# Swapping side chains on a minibinder for LexA

The target is the bacterial repressor LexA.

Target sequence: MNEQDKWDKNSSKTIDIPLLGVVACGVPMLAEENILERIPIDTNIAKPPYKYFLLRAKGTSMNKKDIEEGDLLLVRVQSTANNGDIVVALVNDEATVKEYRKVGNIVVLKPHSTDPDNKRIILTENLVIQGIVVLVIPRV

Starting binder: NIFAELVRTARALKARLQAMIQEFWDYMRNPSGDPMSFRAYKRLLSKFLRIRRIYRRLKRILRRMRRAR

Backbone model:
């Protein structure tokens, strides 16, 4: 488990993915240091040429979709989303994690939360999608 | 004693969830080079989430039982 495991982990099948600050589900993102550490992830999961980052979920905005505070989110960097995707988006320079829905020219960022203070966000413009959540590593 | 039995159950569920966390990291880092399929990951996640719901519900029950005392 010791030296042999280290050798296996140094194989060429991983890429280092930056872990950014805590994701504030339904509340403003913190102005913290952007990169807390780098985590090796298998390239069958974090597939080149796509770019990825990791975030820890904060708050309860998506807990009805089984994303709880402290869960680790693998986010694929992209500026677009499909209906039903869970996005990391900037609204008024604040990051949020919500379900993306577009009907005509109207975008609704939907929370899925047990907390009634987590409200939907309705936009016609000025949405900056940072990426979509492609995988969750849960926490106890 | 019902309270003591529930505490033991919560501890067992927590230990099971903690062990499953290592399986998720083995999937993500793939130290052996033989990857678990995405389908197996989804099955593991579904199982983890069911157990976590039970565990968190049990923790809420235990908290309420303490306050009633």
């Amino acid at each position: 488990m010791n030296e042999q495991d280290k050798w296996d982990k140094n194989s060429s099948k991983t890429i280092d993915i930056p872990l950014l600050g805590v994701v504030a589900c339904g509340v403003p993102m913190l102005a913290e240091e952007n990169i807390l550490e780098r985590i090796p992830i298998d390239t069958n999961i974090a597939k080149p040429p796509y770019k990825y980052f990791l975030l820890r979920a904060k708050g309860t905005s998506m807990n009805k979709k089984d994303i709880e505070e402290g869960d680790l989110l693998l986010v694929r960097v992209q500026s677009t989303a499909n209906n039903g995707d869970i996005v990391v988006a900037l609204v008024n320079d604040e990051a949020t994690v919500k379900e993306y829905r577009k009907v005509g020219n109207i975008v609704v960022l939907k929370p899925h939360s047990t907390d009634p203070d987590n409200k939907r966000i309705i936009l016609t413009e000025n949405l900056v999608i940072q990426g979509i959540v492609v995988l969750v590593i849960p926490r106890v | 004693n019902i309270f003591a039995e529930l505490v033991r159950t919560a501890r067992a569920l927590k230990a099971r969830l903690q062990a499953m966390i290592q399986e998720f990291w083995d999937y993500m880092r793939n130290p052996s080079g033989d990857p678990m399929s995405f389908r197996a990951y989804k099955r593991l996640l579904s199982k983890f989430l069911r157990i976590r719901r039970i565990y968190r519900r049990l923790k809420r029950i235990l908290r309420r039982m303490r306050r009633a005392r």

Every structure and outcome here comes from computer prediction, with nothing measured in the lab.

## I21L, W25E and R56K

In the binder's first helix, I21 grazes the target's P138–V140 tail and W25 lies against target I39, L72 and I137. In the second, R56 forms a salt bridge with target E68. Incorporating these swaps is predicted to reduce affinity sharply.

L21 sits closer to the tail and K56 keeps the bridge, but E25 loses its hold. Replacing a large ring with a charge beside hydrophobic residues is the likeliest cause.

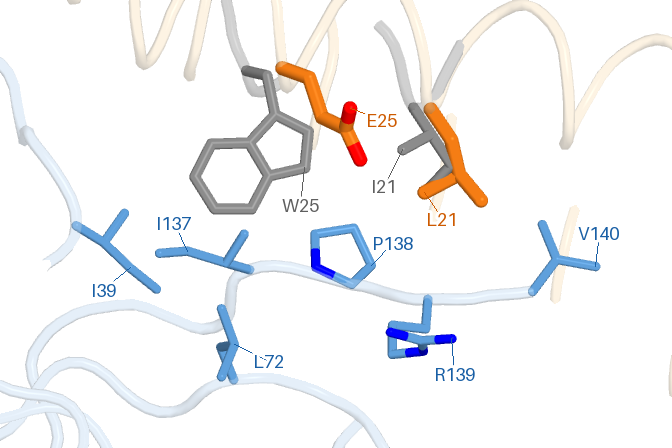
I21L and W25E near target I39, L72, I137 and P138–V140, with old side chains gray, new ones orange and target residues blue. These views use one predicted model apiece and draw its polar contacts as dashes; the text follows the consensus of the predictions, so the two can differ.

## I21V, F24A and L45V

Binder F24 and L45 rest on target P138, with I21 nearby. Set against the best design so far, still the starting binder, this mutant shows inferior predicted binding.

V45 still reaches P138 and V21 skims it, but A24 loses contact. Shrinking all three probably leaves the proline poorly covered.

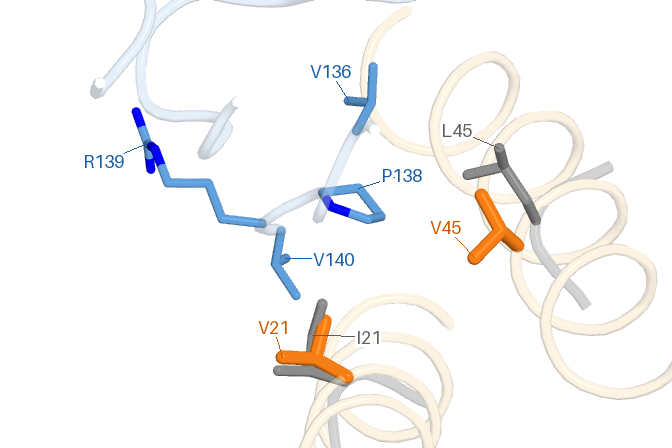
L45V and I21V beside target V136 and P138–V140.

## N30D, P31A and R56Y

In the binder's loop, N30 hydrogen-bonds to target D42, while P31 has no steady partner. R56 pairs with target E68. With these swaps, binding would probably be compromised.

A31 gains a backbone hydrogen bond to D42, but D30 brings negative charge close to that aspartate, and Y56 cannot form a salt bridge. Those costs may outweigh the gain.

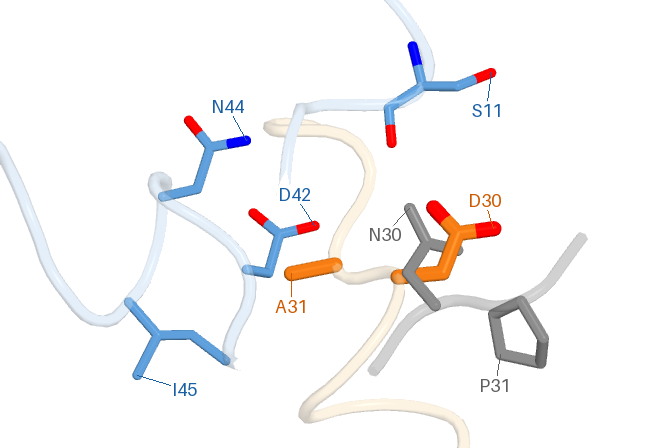
P31A and N30D near target D42, N44 and I45, with the old binder laid onto the new pose.

## F24Q, R53P and R56V

Binder F24 covers target P138, while R53 and R56 pair with target D66 and E68. These swaps are expected to lower affinity greatly.

The mutant has no reliable docked position. It gives up an aromatic ring and the charges behind both salt bridges, and a mid-helix proline may also distort the binder.

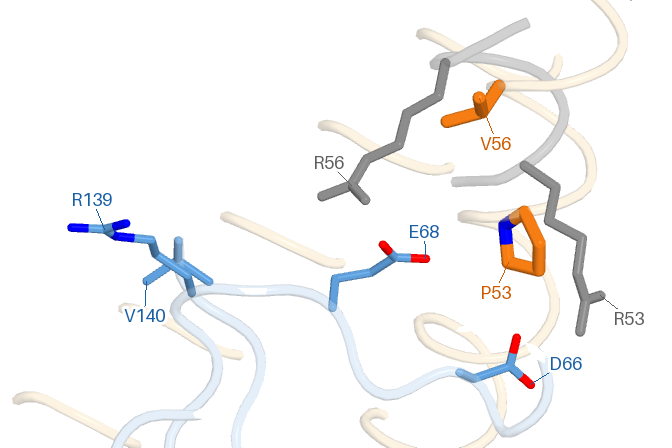
R56V and R53P near target D66, E68, R139 and V140.

## Q18N, P31F and R52K

Binder Q18 brushes target V140, and P31 makes no lasting contact. R52 touches target E68, forms a salt bridge with D71 and hydrogen-bonds to R139's backbone. Incorporating the swaps should reduce affinity, according to the prediction.

N18 and F31 make only glancing contacts. K52 keeps the backbone bond but loses E68 and D71, suggesting that lifelike charge alone cannot replace arginine's broad, branched tip.

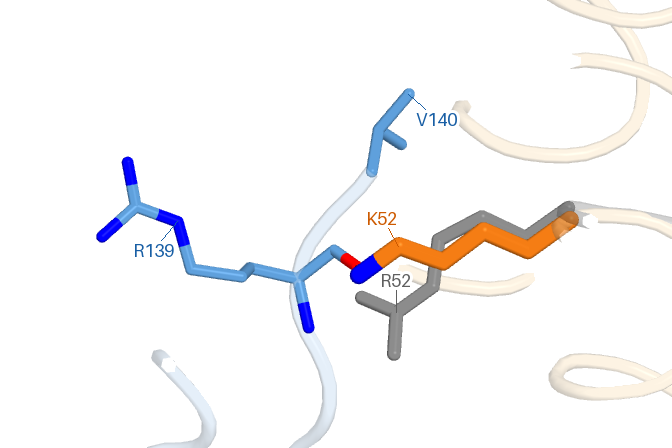
R52K beside target R139 and V140, with the old binder laid onto the new pose.

## M28F and R56F

Binder M28 nestles among target I41, I45, L135 and I137, its backbone bonded to that of D42. R56 pairs with target E68. Against the best design so far, the mutant's modelled binding is far inferior.

F28 keeps the same partners, while F56 loses the salt bridge. That loss may matter, as may a rigid ring at 28, but the contacts don't explain so large a drop.

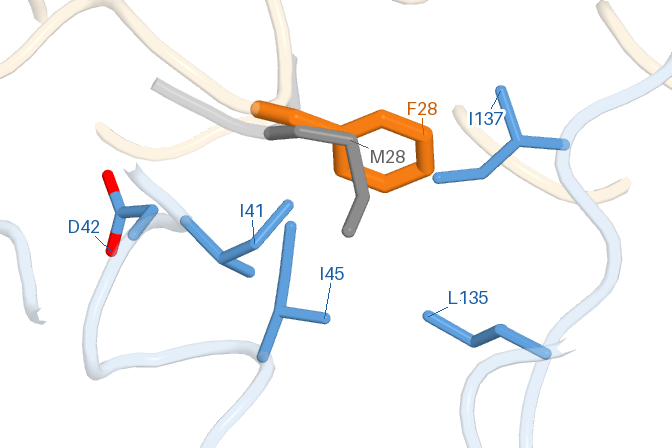
M28F among target I41, D42, I45, L135 and I137, with the old binder laid onto the new pose.

## Y41D, R53M and R56M

Binder Y41 leans on target L135 and hydrogen-bonds to V136's backbone. R53 and R56 pair with target D66 and E68. With these swaps, predicted binding would be severely compromised.

No convincing complex emerges. Aspartate is short and charged where tyrosine met a greasy surface, and methionines cannot form salt bridges, so any of the swaps could contribute.

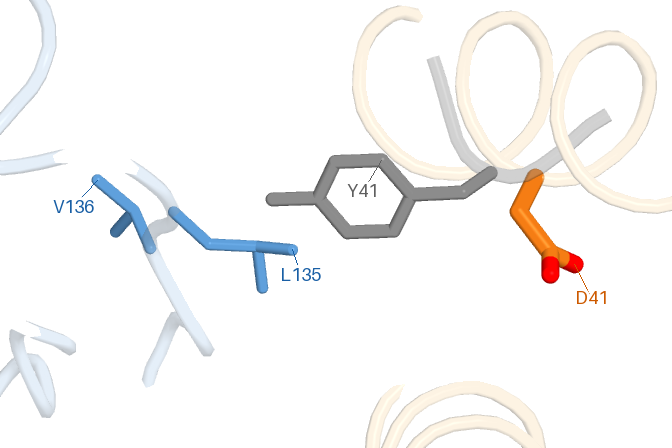
Y41D near target L135 and V136, with the mutant laid onto the earlier design's pose.

## W25S and R52A

Binder W25 covers target I39, L72 and I137, while R52 engages target E68, D71 and R139. Trimming both is expected to lower affinity steeply.

The binder's placement becomes uncertain, probably because a hydrophobic anchor and a polar one disappear together.

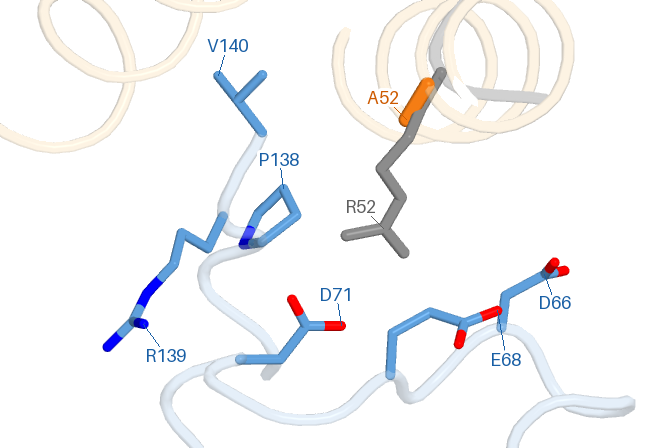
R52A near target E68, D71 and R139, with the mutant laid onto the earlier design's pose.

## F48Y and R53Q

Binder F48 lies along target P138–V140, and R53 pairs with target D66. Incorporating these swaps is predicted to reduce affinity drastically.

The changes look mild, yet the mutant finds no dependable fit. The added hydroxyl may be hard to accommodate, or the lost charge may matter more.

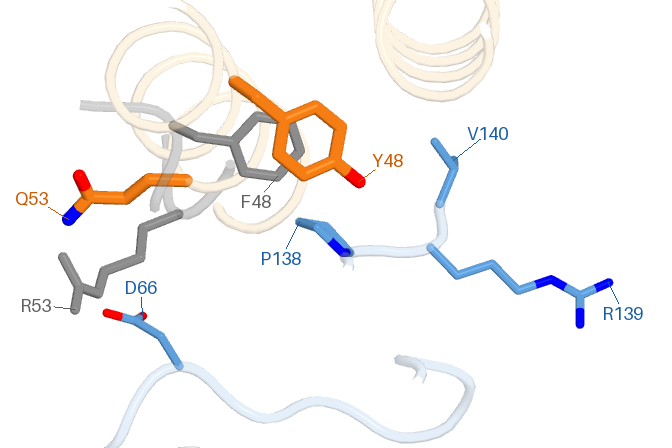
F48Y and R53Q near target D66 and P138–V140.

## L45K and L49M

In the binder's second helix, L45 touches target P138 and L49 touches target D66. This mutant's computed binding is inferior to that of the best design so far.

M49 stays with D66, while K45 leaves P138 for D66 and V136 without forming a salt bridge. Losing hydrophobic cover on the proline is a plausible cost.

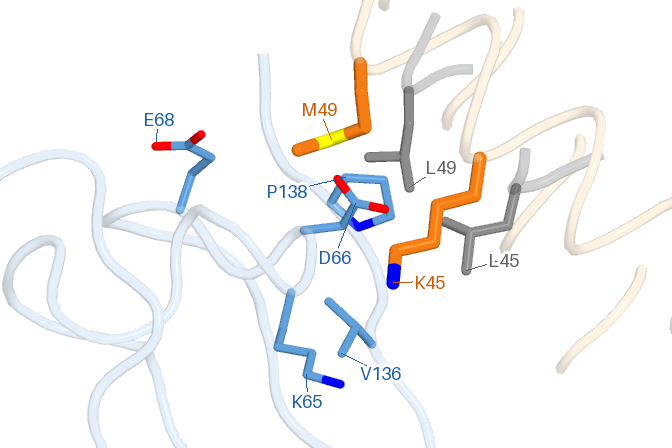
L45K and L49M near target D66, V136 and P138.

## P31I, L45F and F48K

Binder P31 has no regular partner, L45 meets target P138, and F48 spans target P138–V140. With these swaps, binding would probably be badly compromised.

The predicted docking is too uncertain to read. Lysine removes a flat hydrophobic face from the target's tail, and a ring at 45 may crowd its neighbours.

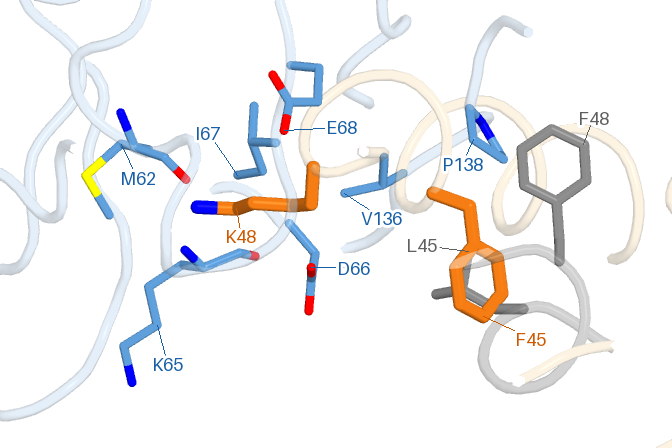
L45F and F48K near target D66, V136 and P138, with the mutant laid onto the earlier design's pose.

## Q18L, M28L and L49N

Binder Q18 grazes target V140, M28 sits among target I41, I45, L135 and I137, and L49 touches target D66. Together, the swaps are expected to raise affinity, making this mutant the best design so far.

L18 settles against V140. L28 loses I45 but keeps its other contacts, N49 stays beside D66, and binder Y27 gains target L135. A greasier neighbour for valine and a more polar one for aspartate may both help.

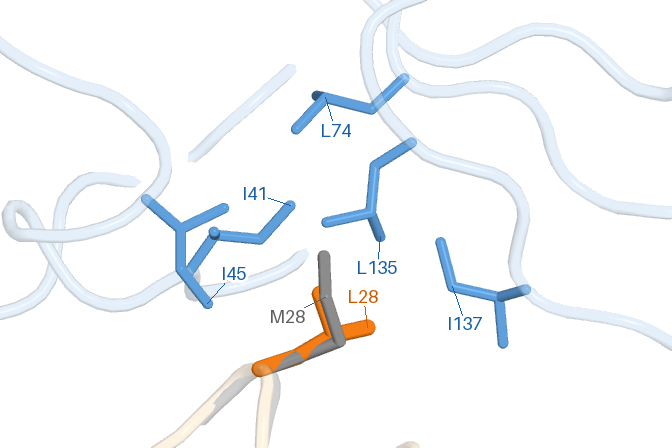
M28L among target I41, I45, L135 and I137.

## Y27I, P31A and S37P

Binder Y27 touches target I45 and L135, while P31 and S37 have no stable contacts. Incorporating these swaps is predicted to boost affinity, so they carry forward too.

I27 only skims I45, but A31 and P37 both settle against it. A31's backbone hydrogen-bonds to target D42 and N44, and binder S32 takes over from N30 in bonding to D42. Unlike proline, alanine has a backbone NH to donate, which may help the loop fit. P31A also appeared in a losing mutant, so its companions seem to matter.

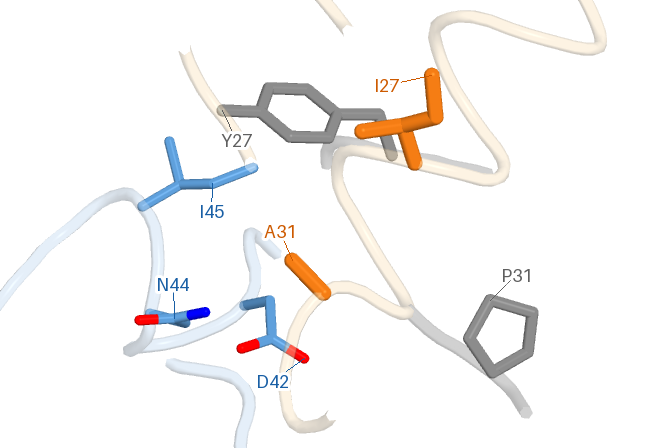
P31A and Y27I near target D42, N44 and I45, with the old binder laid onto the new pose.

## F38V and K42Q

Binder F38 now rests on target I45 and L135, while binder K42 has no consistent partner. Set against the best design so far, the mutant shows superior predicted binding and takes its place.

V38 makes only light contact, and Q42 brushes target V134 and L135. Binder I21 closes on target P138, but the loop loses some hydrogen bonds. These contacts don't clearly explain the gain.

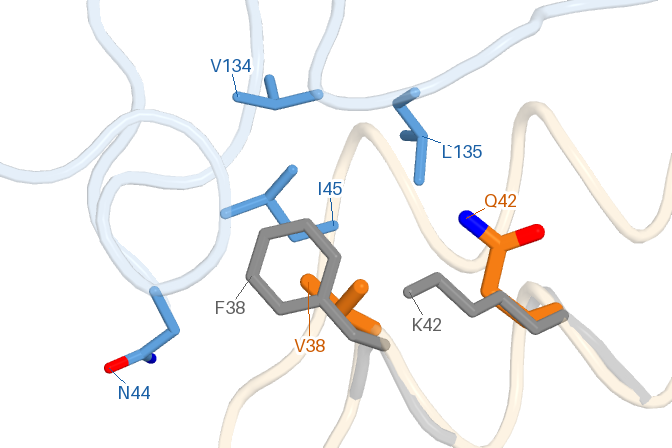
F38V and K42Q near target N44, I45, V134 and L135.

## S32R, L58V and L62I

Binder S32 lies against target S11 and S12, while L58 and L62 stay clear of the target. With these swaps, binding would probably be essentially untouched, and they are not kept.

R32 hydrogen-bonds to target N10 and S12, while binder A31 loses target I45. The changes may simply offset each other.

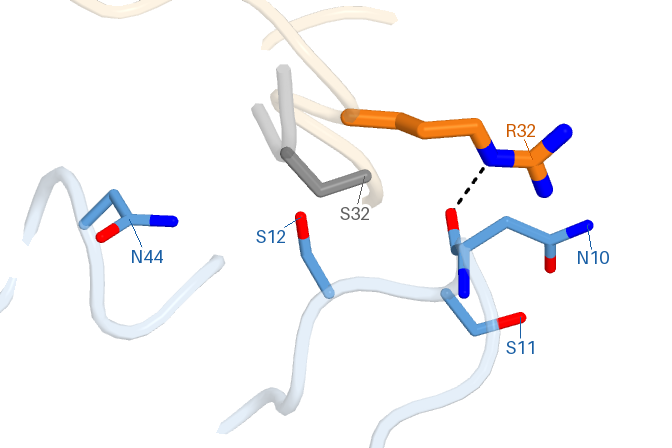
S32R beside target N10, S11, S12 and N44.

## L18N and R52H

Binder L18 touches target V140, and R52 engages target E68, D71, R139 and V140. These swaps are expected to lower affinity substantially.

N18 hardly reaches V140, and H52 loses both the salt bridge and the backbone bond, likely because histidine is shorter and mostly neutral. Binder A31 also lets go of target D42 and I45.

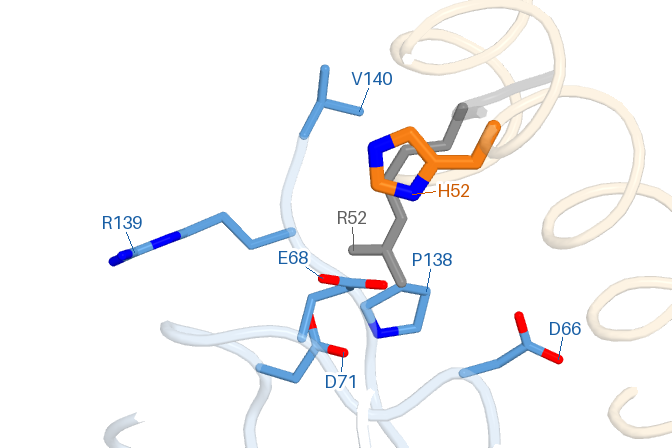
R52H near target E68, D71, R139 and V140.

## K14R and N30D

Binder K14 grazes target V140, and N30 now hydrogen-bonds to target S12. Incorporating these swaps is predicted to reduce affinity.

R14 changes little. D30 loses S12 and sits near target D42, while binder A31 loses D42 and I45. As with the earlier N30D mutant, repulsion between aspartates is a plausible cause.

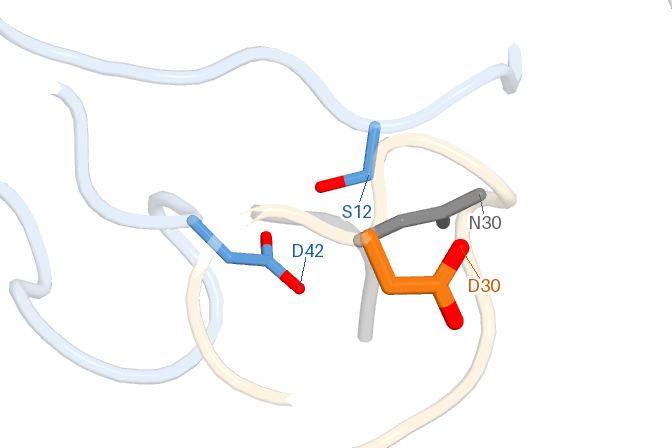
N30D near target S12 and D42.

## The best design

The best design combines Q18L, Y27I, M28L, P31A, S37P, F38V, K42Q and L49N. It forms a confidently modelled interface and is predicted to bind far better than the starting binder.

Final sequence: NIFAELVRTARALKARLLAMIQEFWDILRNASGDPMPVRAYQRLLSKFNRIRRIYRRLKRILRRMRRAR

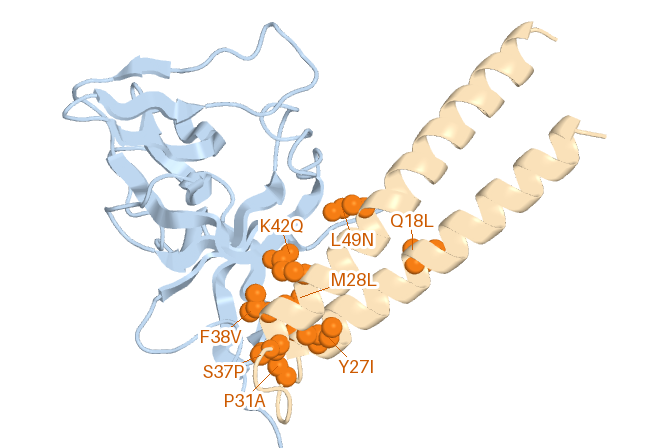
The final complex, with the target pale blue, the binder pale orange and side chains that differ from the start as orange spheres.

## What LexA wants from a binder

Every mutant carries several swaps, so each position's role is inferred. The predictions favor hydrophobic cover on two patches. Binder W25 and L28 meet the surface around target I39, I45, L72 and I137, with Y41 beside L135 and bonded to V136's backbone. Binder L17, L18, I21, F24, L45, F48 and Y55 surround the target's P138–V140 tail.

They also favor arginines facing the target's acidic residues: binder R52 for D71, R53 for D66 and R56 for E68. R52 bonds to target R139's backbone as well. Near target D42 and I45, the preferred arrangement has compact side chains, A31 and P37, and backbone hydrogen bonds from binder residues 28 and 31.

The predictions argue against shrinking or charging the binder's aromatic anchors, replacing those arginines, and placing an acid at binder position 30, close to target D42.